Scientist: The target is a DUF1364 domain-containing protein from Pseudomonadota, possibly just one domain of it. Its sequence is: MTDLRKLARGQPCQLRLPGICNHDNETTVLAHVKAGWCGSSKPPDICGIWMCSNCHDVFDGRRYSEYSRTELDAEALRALTQQLVWYVRHGVVRW

The starting binder is a nanobody, numbered sequentially along its chain: QVQLVESGGGLVQAGDSLRVSCAGSGFTFSKVLMGWFRQAPGKEREFVASIISRGYPLYADSVRGRFTISRDNAESMMYLQMNSLKPEDTAVYYCAAYNPYDPSSYFGPEYAYWGQGTQVTVSS

Folding the sequences together gives this model.
């Protein structure tokens, strides 16, 4: 079973918010996207994006930015779809 | 300039083992996702295995349990130990390296650098 959290370590940030992204792969974690989820539990790891620390803090609302929630969610959608293709290519997800 | 050079290919019998190697130069090897791909005649190139900078491996289903990828960052080497080889493993094996420094890529990270390949032939 692939450990998606370990896989995210050292990967380039997929959110890549202009003006926010630090481009520091050493800070990258698997950041869970809650769009479409309710309650206090976090989504499954497959619903995660490789994000650098700066993008992760902005996306989760821990740090201010000029980006609206709608803009952040649109970038997350792009990043999730790109990451799903990557997972299929590398045998993480069978299609 | 980035260079990837594969070695260790050859002709073996089914059930045998073989180790192929990739030497990388012209980049900071220890920070780069590395992978092995293979291409059999008349087929599309396919993923075999990859290993992130910190050493976590990924495998295609067809090779999981038989192949072991590893890396030696001090020597800038990546290895693929291939055990229990089958005739369907016959292919040219390519070393590939990720380009983590292309933040302008709209479609996300891709393997940007490729070696010339090493032939592995498994006879029955």
């Amino acid at each position: 079973m692939t450990d998606l959290r370990k896989l995210a370590r050292g990967q380039p940030c997929q959110l890549r918010l202009p003006g926010i992204c630090n481009h520091d792969n050493e800070t990258t974690v698997l950041a869970h996207v809650k769009a479409g989820w309710c309650g206090s539990s976090k989504p499954p790891d497959i619903c995660g994006i490789w994000m650098c620390s700066n993008c992760h803090d902005v996306f989760d609302g821990r740090r201010y930015s000029e980006y609206s929630r709608t803009e952040l969610d649109a970038e997350a959608l792009r990043a999730l779809t790109q990451q799903l293709v990557w997972y299929v290519r590398h045998g993480v997800v069978r299609w | 300039q980035v260079q990837l050079v594969e070695s260790g290919g050859g002709l073996v019998q089914a059930g045998d083992s073989l180790r192929v190697s990739c030497a990388g130069s012209g980049f900071t090897f220890s920070k780069v996702l590395m992978g092995w791909f293979r291409q059999a005649p008349g087929k599309e190139r396919e993923f075999v295995a990859s290993i992130i900078s910190r050493g976590y491996p990924l495998y295609a289903d067809s090779v999981r349990g038989r192949f072991t990828i590893s890396r030696d960052n001090a020597e800038s080497m990546m290895y693929l130990q291939m055990n229990s080889l089958k005739p369907e493993d016959t292919a040219v094996y390519y070393c590939a390296a990720y380009n983590p420094y292309d933040p302008s890529s709209y479609f996300g990270p891709e393997y940007a650098y490729w070696g010339q390949g090493t032939q592995v032939t498994v006879s029955s």

Which site are we considering?

Colleague: A surface of helices and loops, including the target's N-terminal stretch and C-terminal end. All structures and outcomes here are computed predictions, with no assay behind them. The starting nanobody, our first template, has no dependable binding pose.

Scientist: What does p.Tyr111Gly in CDR3 do?

Colleague: It ranks worse. The aromatic side chain is gone, but neither version docks convincingly, so contacts offer no explanation.

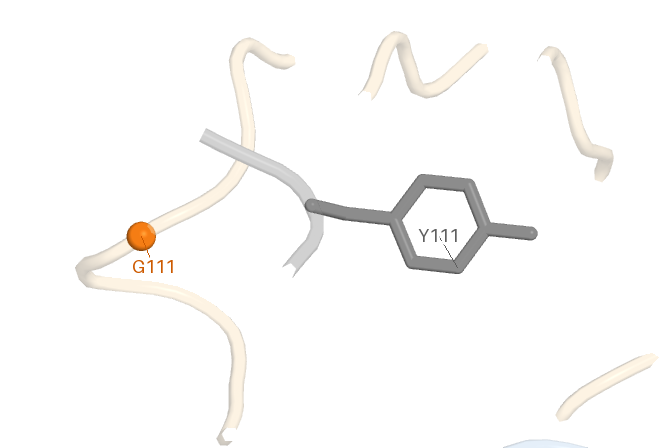
Close-up of p.Tyr111Gly, with no target residue near enough to draw; throughout, old side chains are gray, new ones orange and target residues blue. Only one of the repeated predictions is pictured each time, with dashes for its possible hydrogen bonds; a bond that most other predictions lack is treated as absent in the text.

Scientist: And p.Tyr111Gly together with p.Leu33Val in CDR1 and p.Leu58Tyr in CDR2?

Colleague: Worse than the template too. The pose stays uncertain, and no single mutation can be blamed.

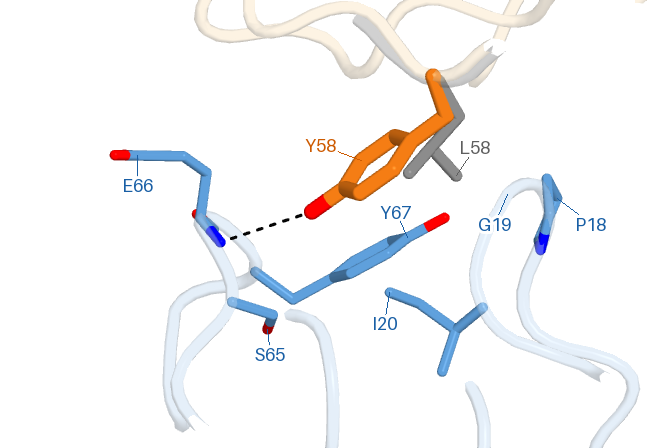
Close-up of p.Leu58Tyr with target Pro18, Ile20 and Tyr67.

Scientist: What about p.Arg54Pro in CDR2?

Colleague: The ranking holds about level. Proline removes a charge and restricts the backbone, but there is still no reliable interface to interpret.

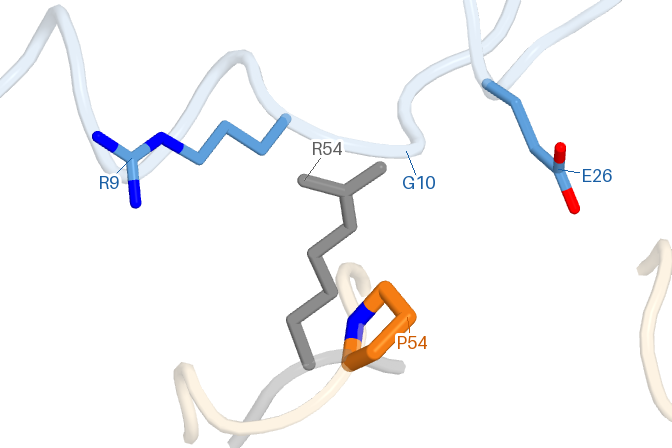
Close-up of p.Arg54Pro with target Arg9, Gly10 and Glu26.

Scientist: Suppose p.Leu58Phe and p.Tyr59Asn in CDR2 accompany p.Tyr106Pro in CDR3?

Colleague: That trial ranks worse, again without a settled pose. The starting sequence remains the template.

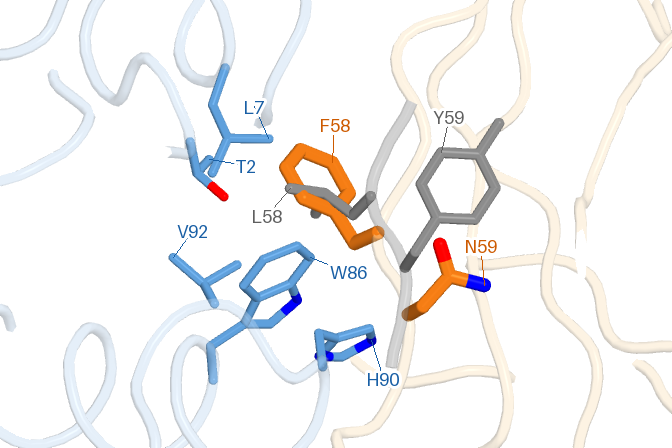
Close-up of p.Leu58Phe and p.Tyr59Asn with target Leu7, Trp86 and His90.

Scientist: How about p.Leu33Asn with the CDR3 mutations p.Pro109Leu and p.Tyr111Phe?

Colleague: This ranks better and becomes the template. A credible pose appears: the binder's Asn33 hydrogen-bonds to target Gln11, Leu109 rests against target Gln82, and Phe111 lies on target His90. A polar partner for an amide and nonpolar packing along a helix make chemical sense, though the mutations share the credit.

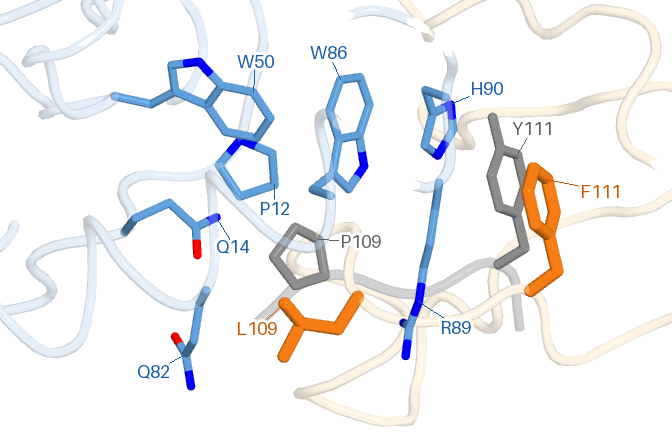
Close-up of p.Pro109Leu and p.Tyr111Phe with target Gln82, Trp86 and His90.

Scientist: From there, what does p.Leu109Thr do?

Colleague: It ranks far worse. Leucine reached target Gln82; with threonine, the whole pose becomes doubtful. The shorter, more polar side chain probably cannot supply the same packing.

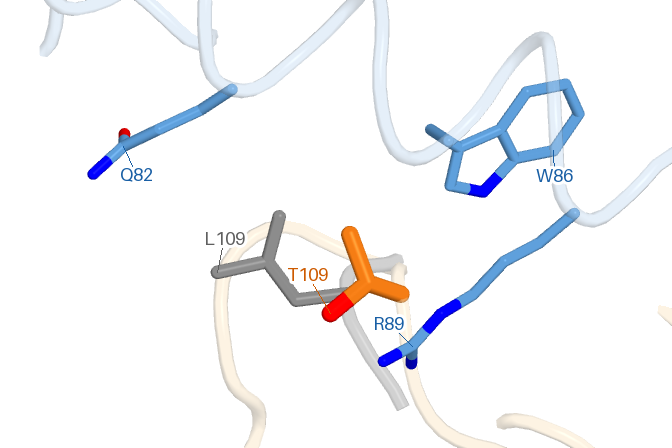
Close-up of p.Leu109Thr with target Gln82, Trp86 and Arg89.

Scientist: And p.Ile52Asp and p.Tyr56Leu in CDR2, plus p.Phe111Leu?

Colleague: Far worse, with no dependable docking. In the template, Ile52 touches target Leu7 and Phe111 meets target His90. The binder's Tyr56 lies across the target's Thr2, Asp3, Lys6 and Leu7, hydrogen-bonding to the Asp3 backbone. Any of these substitutions could be responsible.

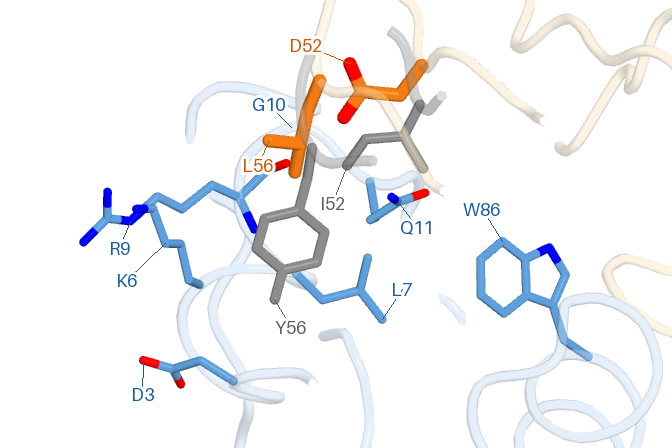
Close-up of p.Tyr56Leu and p.Ile52Asp with target Asp3, Lys6 and Leu7.

Scientist: What happens with p.Tyr56Leu alone?

Colleague: It also ranks far worse, so this mutation suffices to unsettle the pose. Leucine lacks tyrosine's hydroxyl and may be too short to span the target's N-terminal patch.

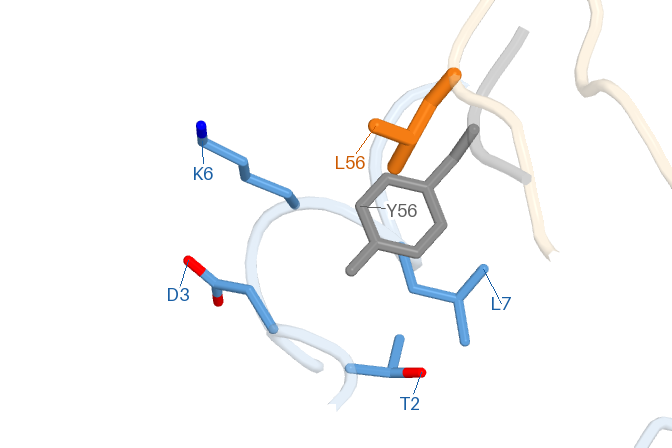
Close-up of p.Tyr56Leu with target Thr2, Asp3, Lys6 and Leu7.

Scientist: How do p.Arg54Asn, p.Tyr56Met and, in CDR3, p.Phe107Trp fare together?

Colleague: About the same as the template, which stays. The binder's Arg54 lay against target Arg9 and formed a salt bridge with Glu26; asparagine instead hydrogen-bonds to the target backbone at Lys6 and Arg9. Met56 loses tyrosine's hydrogen bond but still covers target Asp3, Lys6 and Leu7, suggesting that reach matters, although the other mutations may compensate. Phe107 only grazed target Gln14 and Arg16, and tryptophan finds no lasting partner.

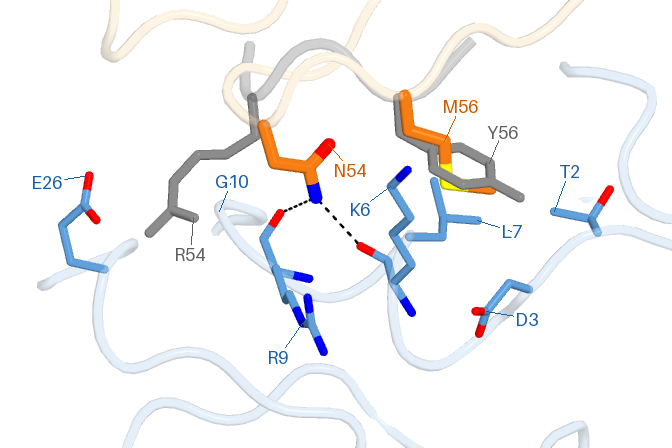
Close-up of p.Tyr56Met and p.Arg54Asn with target Asp3, Lys6, Arg9 and Glu26.

Scientist: What about p.Ser50Gly in CDR2 with p.Tyr56Ile and p.Leu109Met?

Colleague: The design ranks far worse and loses its reliable pose. Glycine cannot reproduce serine's side-chain hydrogen bond to target His90, and both packing positions change too. Isoleucine may fall short as leucine did at 56, but this trial cannot separate the causes.

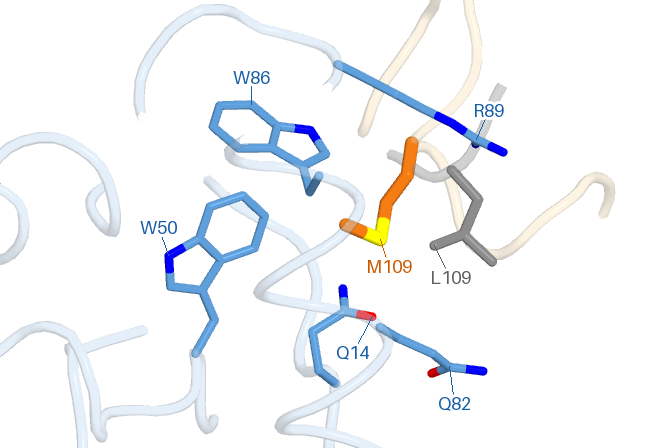
Close-up of p.Leu109Met with target Trp50, Gln82 and Trp86.

Scientist: Does p.Gly108Tyr in CDR3 change anything?

Colleague: The ranking hardly moves, so glycine stays. It had no persistent contact, whereas tyrosine leans on target Pro12. Aromatic rings suit proline, yet this added contact brings no evident benefit.

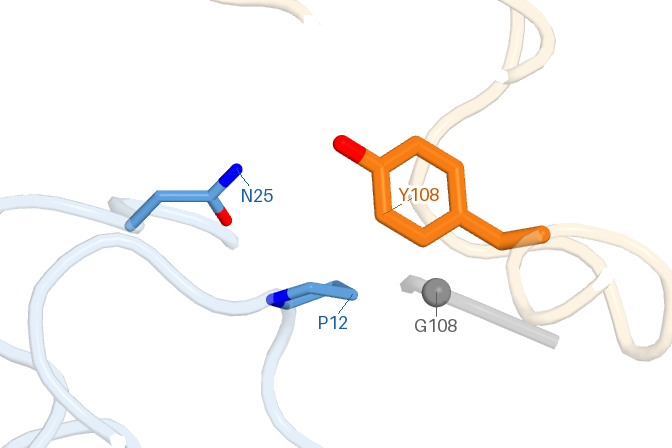
Close-up of p.Gly108Tyr with target Pro12 and Asn25.

Scientist: And p.Arg54Lys?

Colleague: It ranks far better and gives us a new template. Lysine keeps the salt bridge to target Glu26 and the contact with Arg9, while also touching Gly10. Its slimmer tip may fit this loop more comfortably, though such a small contact change hardly explains so large a gain.

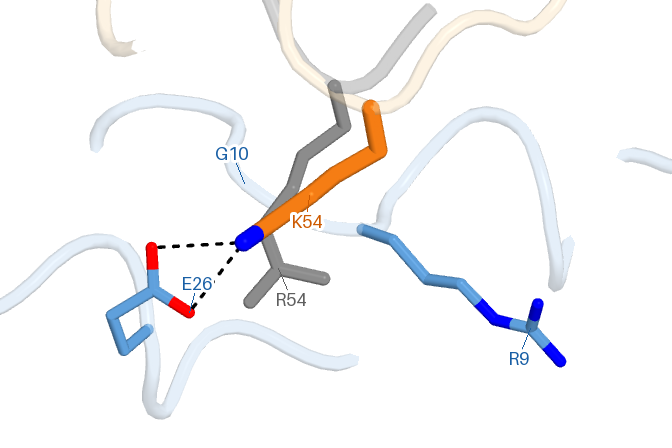
Close-up of p.Arg54Lys with target Arg9, Gly10 and Glu26.

Scientist: With Lys54 in place, how does p.Leu109Gln do?

Colleague: It ranks worse. In this template, leucine nestles among the target's Gln14, Trp50, Gln82 and Trp86. Glutamine gives that up, leaving a backbone hydrogen bond to target Arg89. The binder's Gly108 also bonds to Arg89, and its Tyr106 reaches target Pro12, but these apparently cannot replace nonpolar packing against the tryptophans.

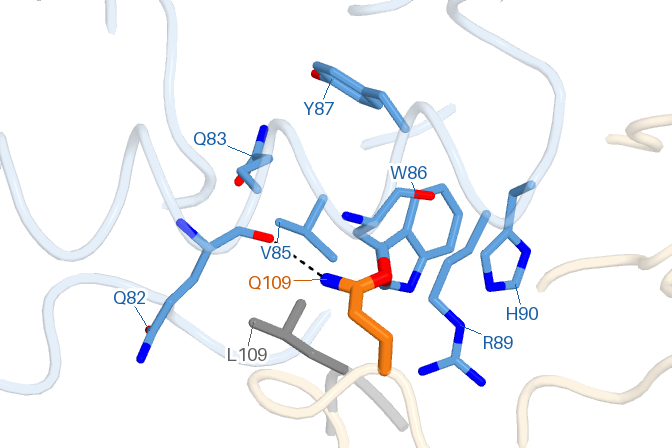
Close-up of p.Leu109Gln with target Gln82, Trp86 and Arg89.

Scientist: What of p.Ile52Tyr, p.Leu58Asp and, in CDR3, p.Tyr98Leu?

Colleague: Together they rank far worse, leaving no trustworthy pose. Ile52 had touched target Leu7, and Tyr98 had both packed against and hydrogen-bonded to target Trp86. Leu58 sat among the target's Leu7, Trp86, His90 and Val92. Aspartate in that largely hydrophobic patch is a plausible cause, but it is not isolated.

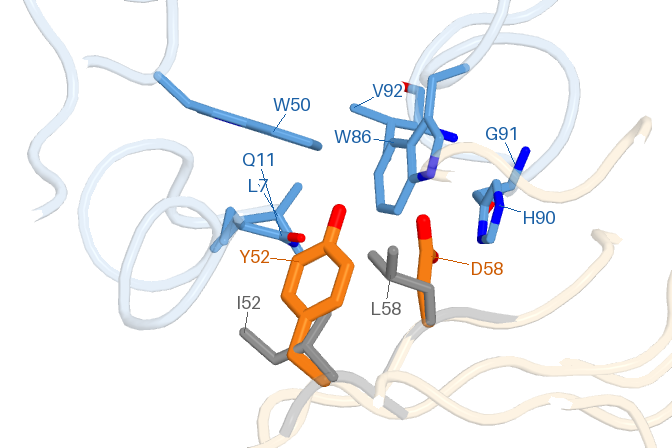
Close-up of p.Ile52Tyr and p.Leu58Asp with target Leu7, Trp86, His90 and Val92.

Scientist: And the neighboring mutations p.Tyr106Ile, p.Phe107Tyr and p.Gly108Ile?

Colleague: They rank roughly level and are not kept. Position 106 loses target Gln82, as does Leu109, and 107 loses its backbone hydrogen bond to target Gln14. Meanwhile, Ile108 settles against target Pro12, which glycine only brushed, and Tyr56 picks up target Leu7. The binder's Arg64 also no longer sits near the like-charged target Arg94. Gains and losses may cancel.

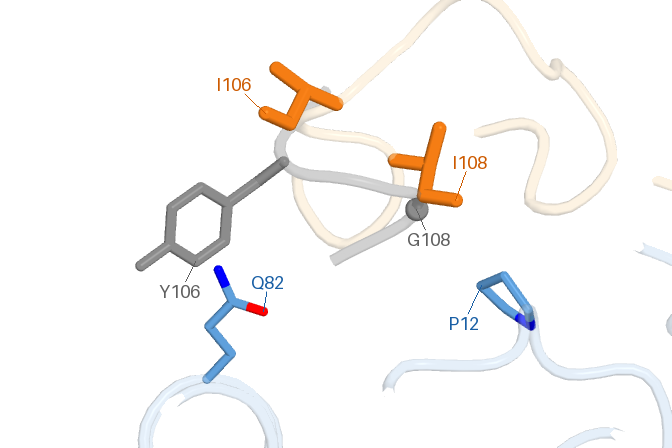
Close-up of p.Gly108Ile and p.Tyr106Ile with target Pro12 and Gln82.

Scientist: How about p.Tyr59His, p.Tyr106Phe and p.Phe111Met?

Colleague: That combination ranks far worse. Phe106 preserves the contact with target Gln82, but target His90 loses the binder's Phe111 packing, Ser50 hydrogen bond, Leu58 contact and faint Tyr59 touch. Tyr56 gains target Leu7 and the Arg64 charge pairing disappears, yet losing hold of His90 probably outweighs both.

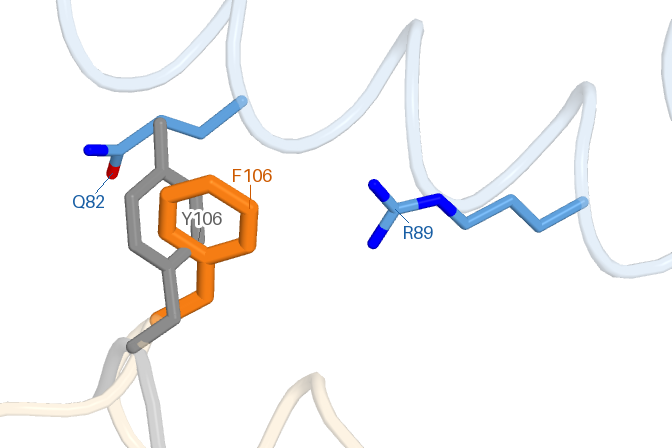
Close-up of p.Tyr106Phe with target Gln82 and Arg89.

Scientist: What does p.Tyr98Trp do?

Colleague: Its ranking is far worse. Tryptophan still lies against target Trp86 but loses tyrosine's hydrogen bond to it. The binder's Tyr101 gains target Asn25, and Arg64 again leaves target Arg94, without rescuing the design. Position 98 may need a well-placed oxygen more than a larger ring.

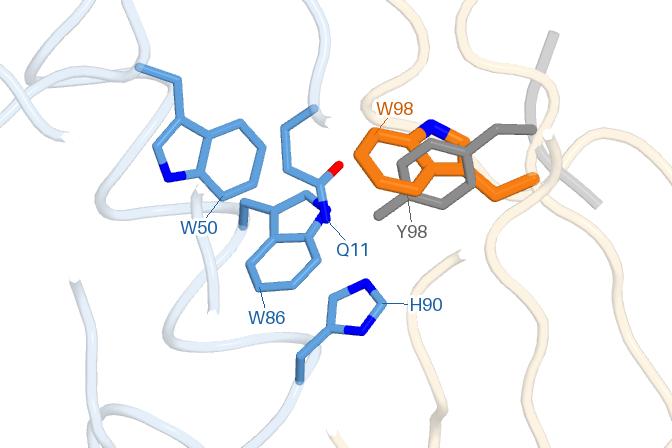
Close-up of p.Tyr98Trp with target Gln11, Trp86 and His90.

Scientist: And p.Tyr98Glu?

Colleague: It ranks better and becomes the template. Glutamate gives up ring packing but hydrogen-bonds to both Trp86 and His90 of the target, whose ring NH groups can donate to a carboxylate. That probably drives the gain. Elsewhere, the binder's Ile52 gains target Trp86, Tyr56 gains target Leu7, and Leu109 trades target Gln82 for Pro12. Arg64 also parts from target Arg94, but that accompanied worse rankings too.

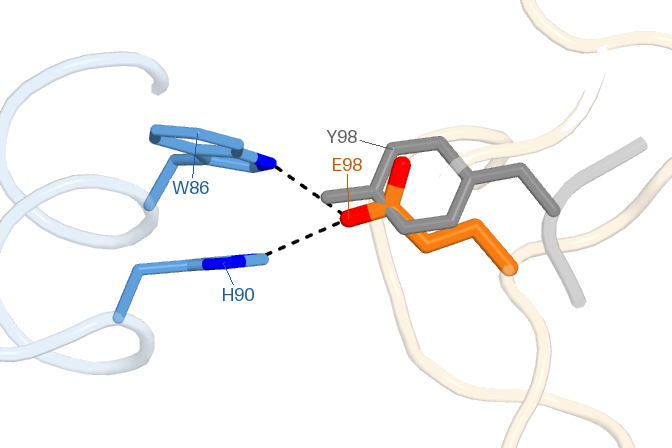
Close-up of p.Tyr98Glu with target Trp86 and His90.

Scientist: Which design comes out best overall?

Colleague: The one carrying p.Leu33Asn, p.Arg54Lys, p.Tyr98Glu, p.Pro109Leu and p.Tyr111Phe. It ranks far better than the start, with a confidently predicted interface. Its sequence is: QVQLVESGGGLVQAGDSLRVSCAGSGFTFSKVNMGWFRQAPGKEREFVASIISKGYPLYADSVRGRFTISRDNAESMMYLQMNSLKPEDTAVYYCAAENPYDPSSYFGLEFAYWGQGTQVTVSS

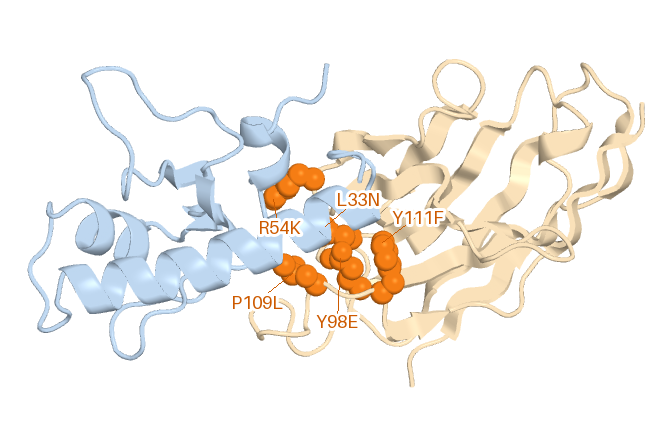
The final complex, with target pale blue, binder pale orange and side chains differing from the start as orange spheres.

Scientist: So what does this target want from a binder?

Colleague: The predictions favor surrounding target Trp86 and His90 with nonpolar packing and hydrogen bonds. The binder's Ile52, Leu58, Leu109, Phe111 and framework Phe47 supply the packing, while Glu98 and Ser50 supply polar partners. Toward the target's N-terminus, they favor a far-reaching side chain such as tyrosine at binder position 56 and lysine at 54, facing target Glu26. The binder's Asn33 pairs with target Gln11, and framework Asp61 with target Arg94, although neither is tested alone. Positions 106 to 108 appear more forgiving.

The predictions argue against leucine at 56, threonine or glutamine at 109, tryptophan at 98, and combinations that strip contacts from His90 or put charges into the hydrophobic patch around target Leu7.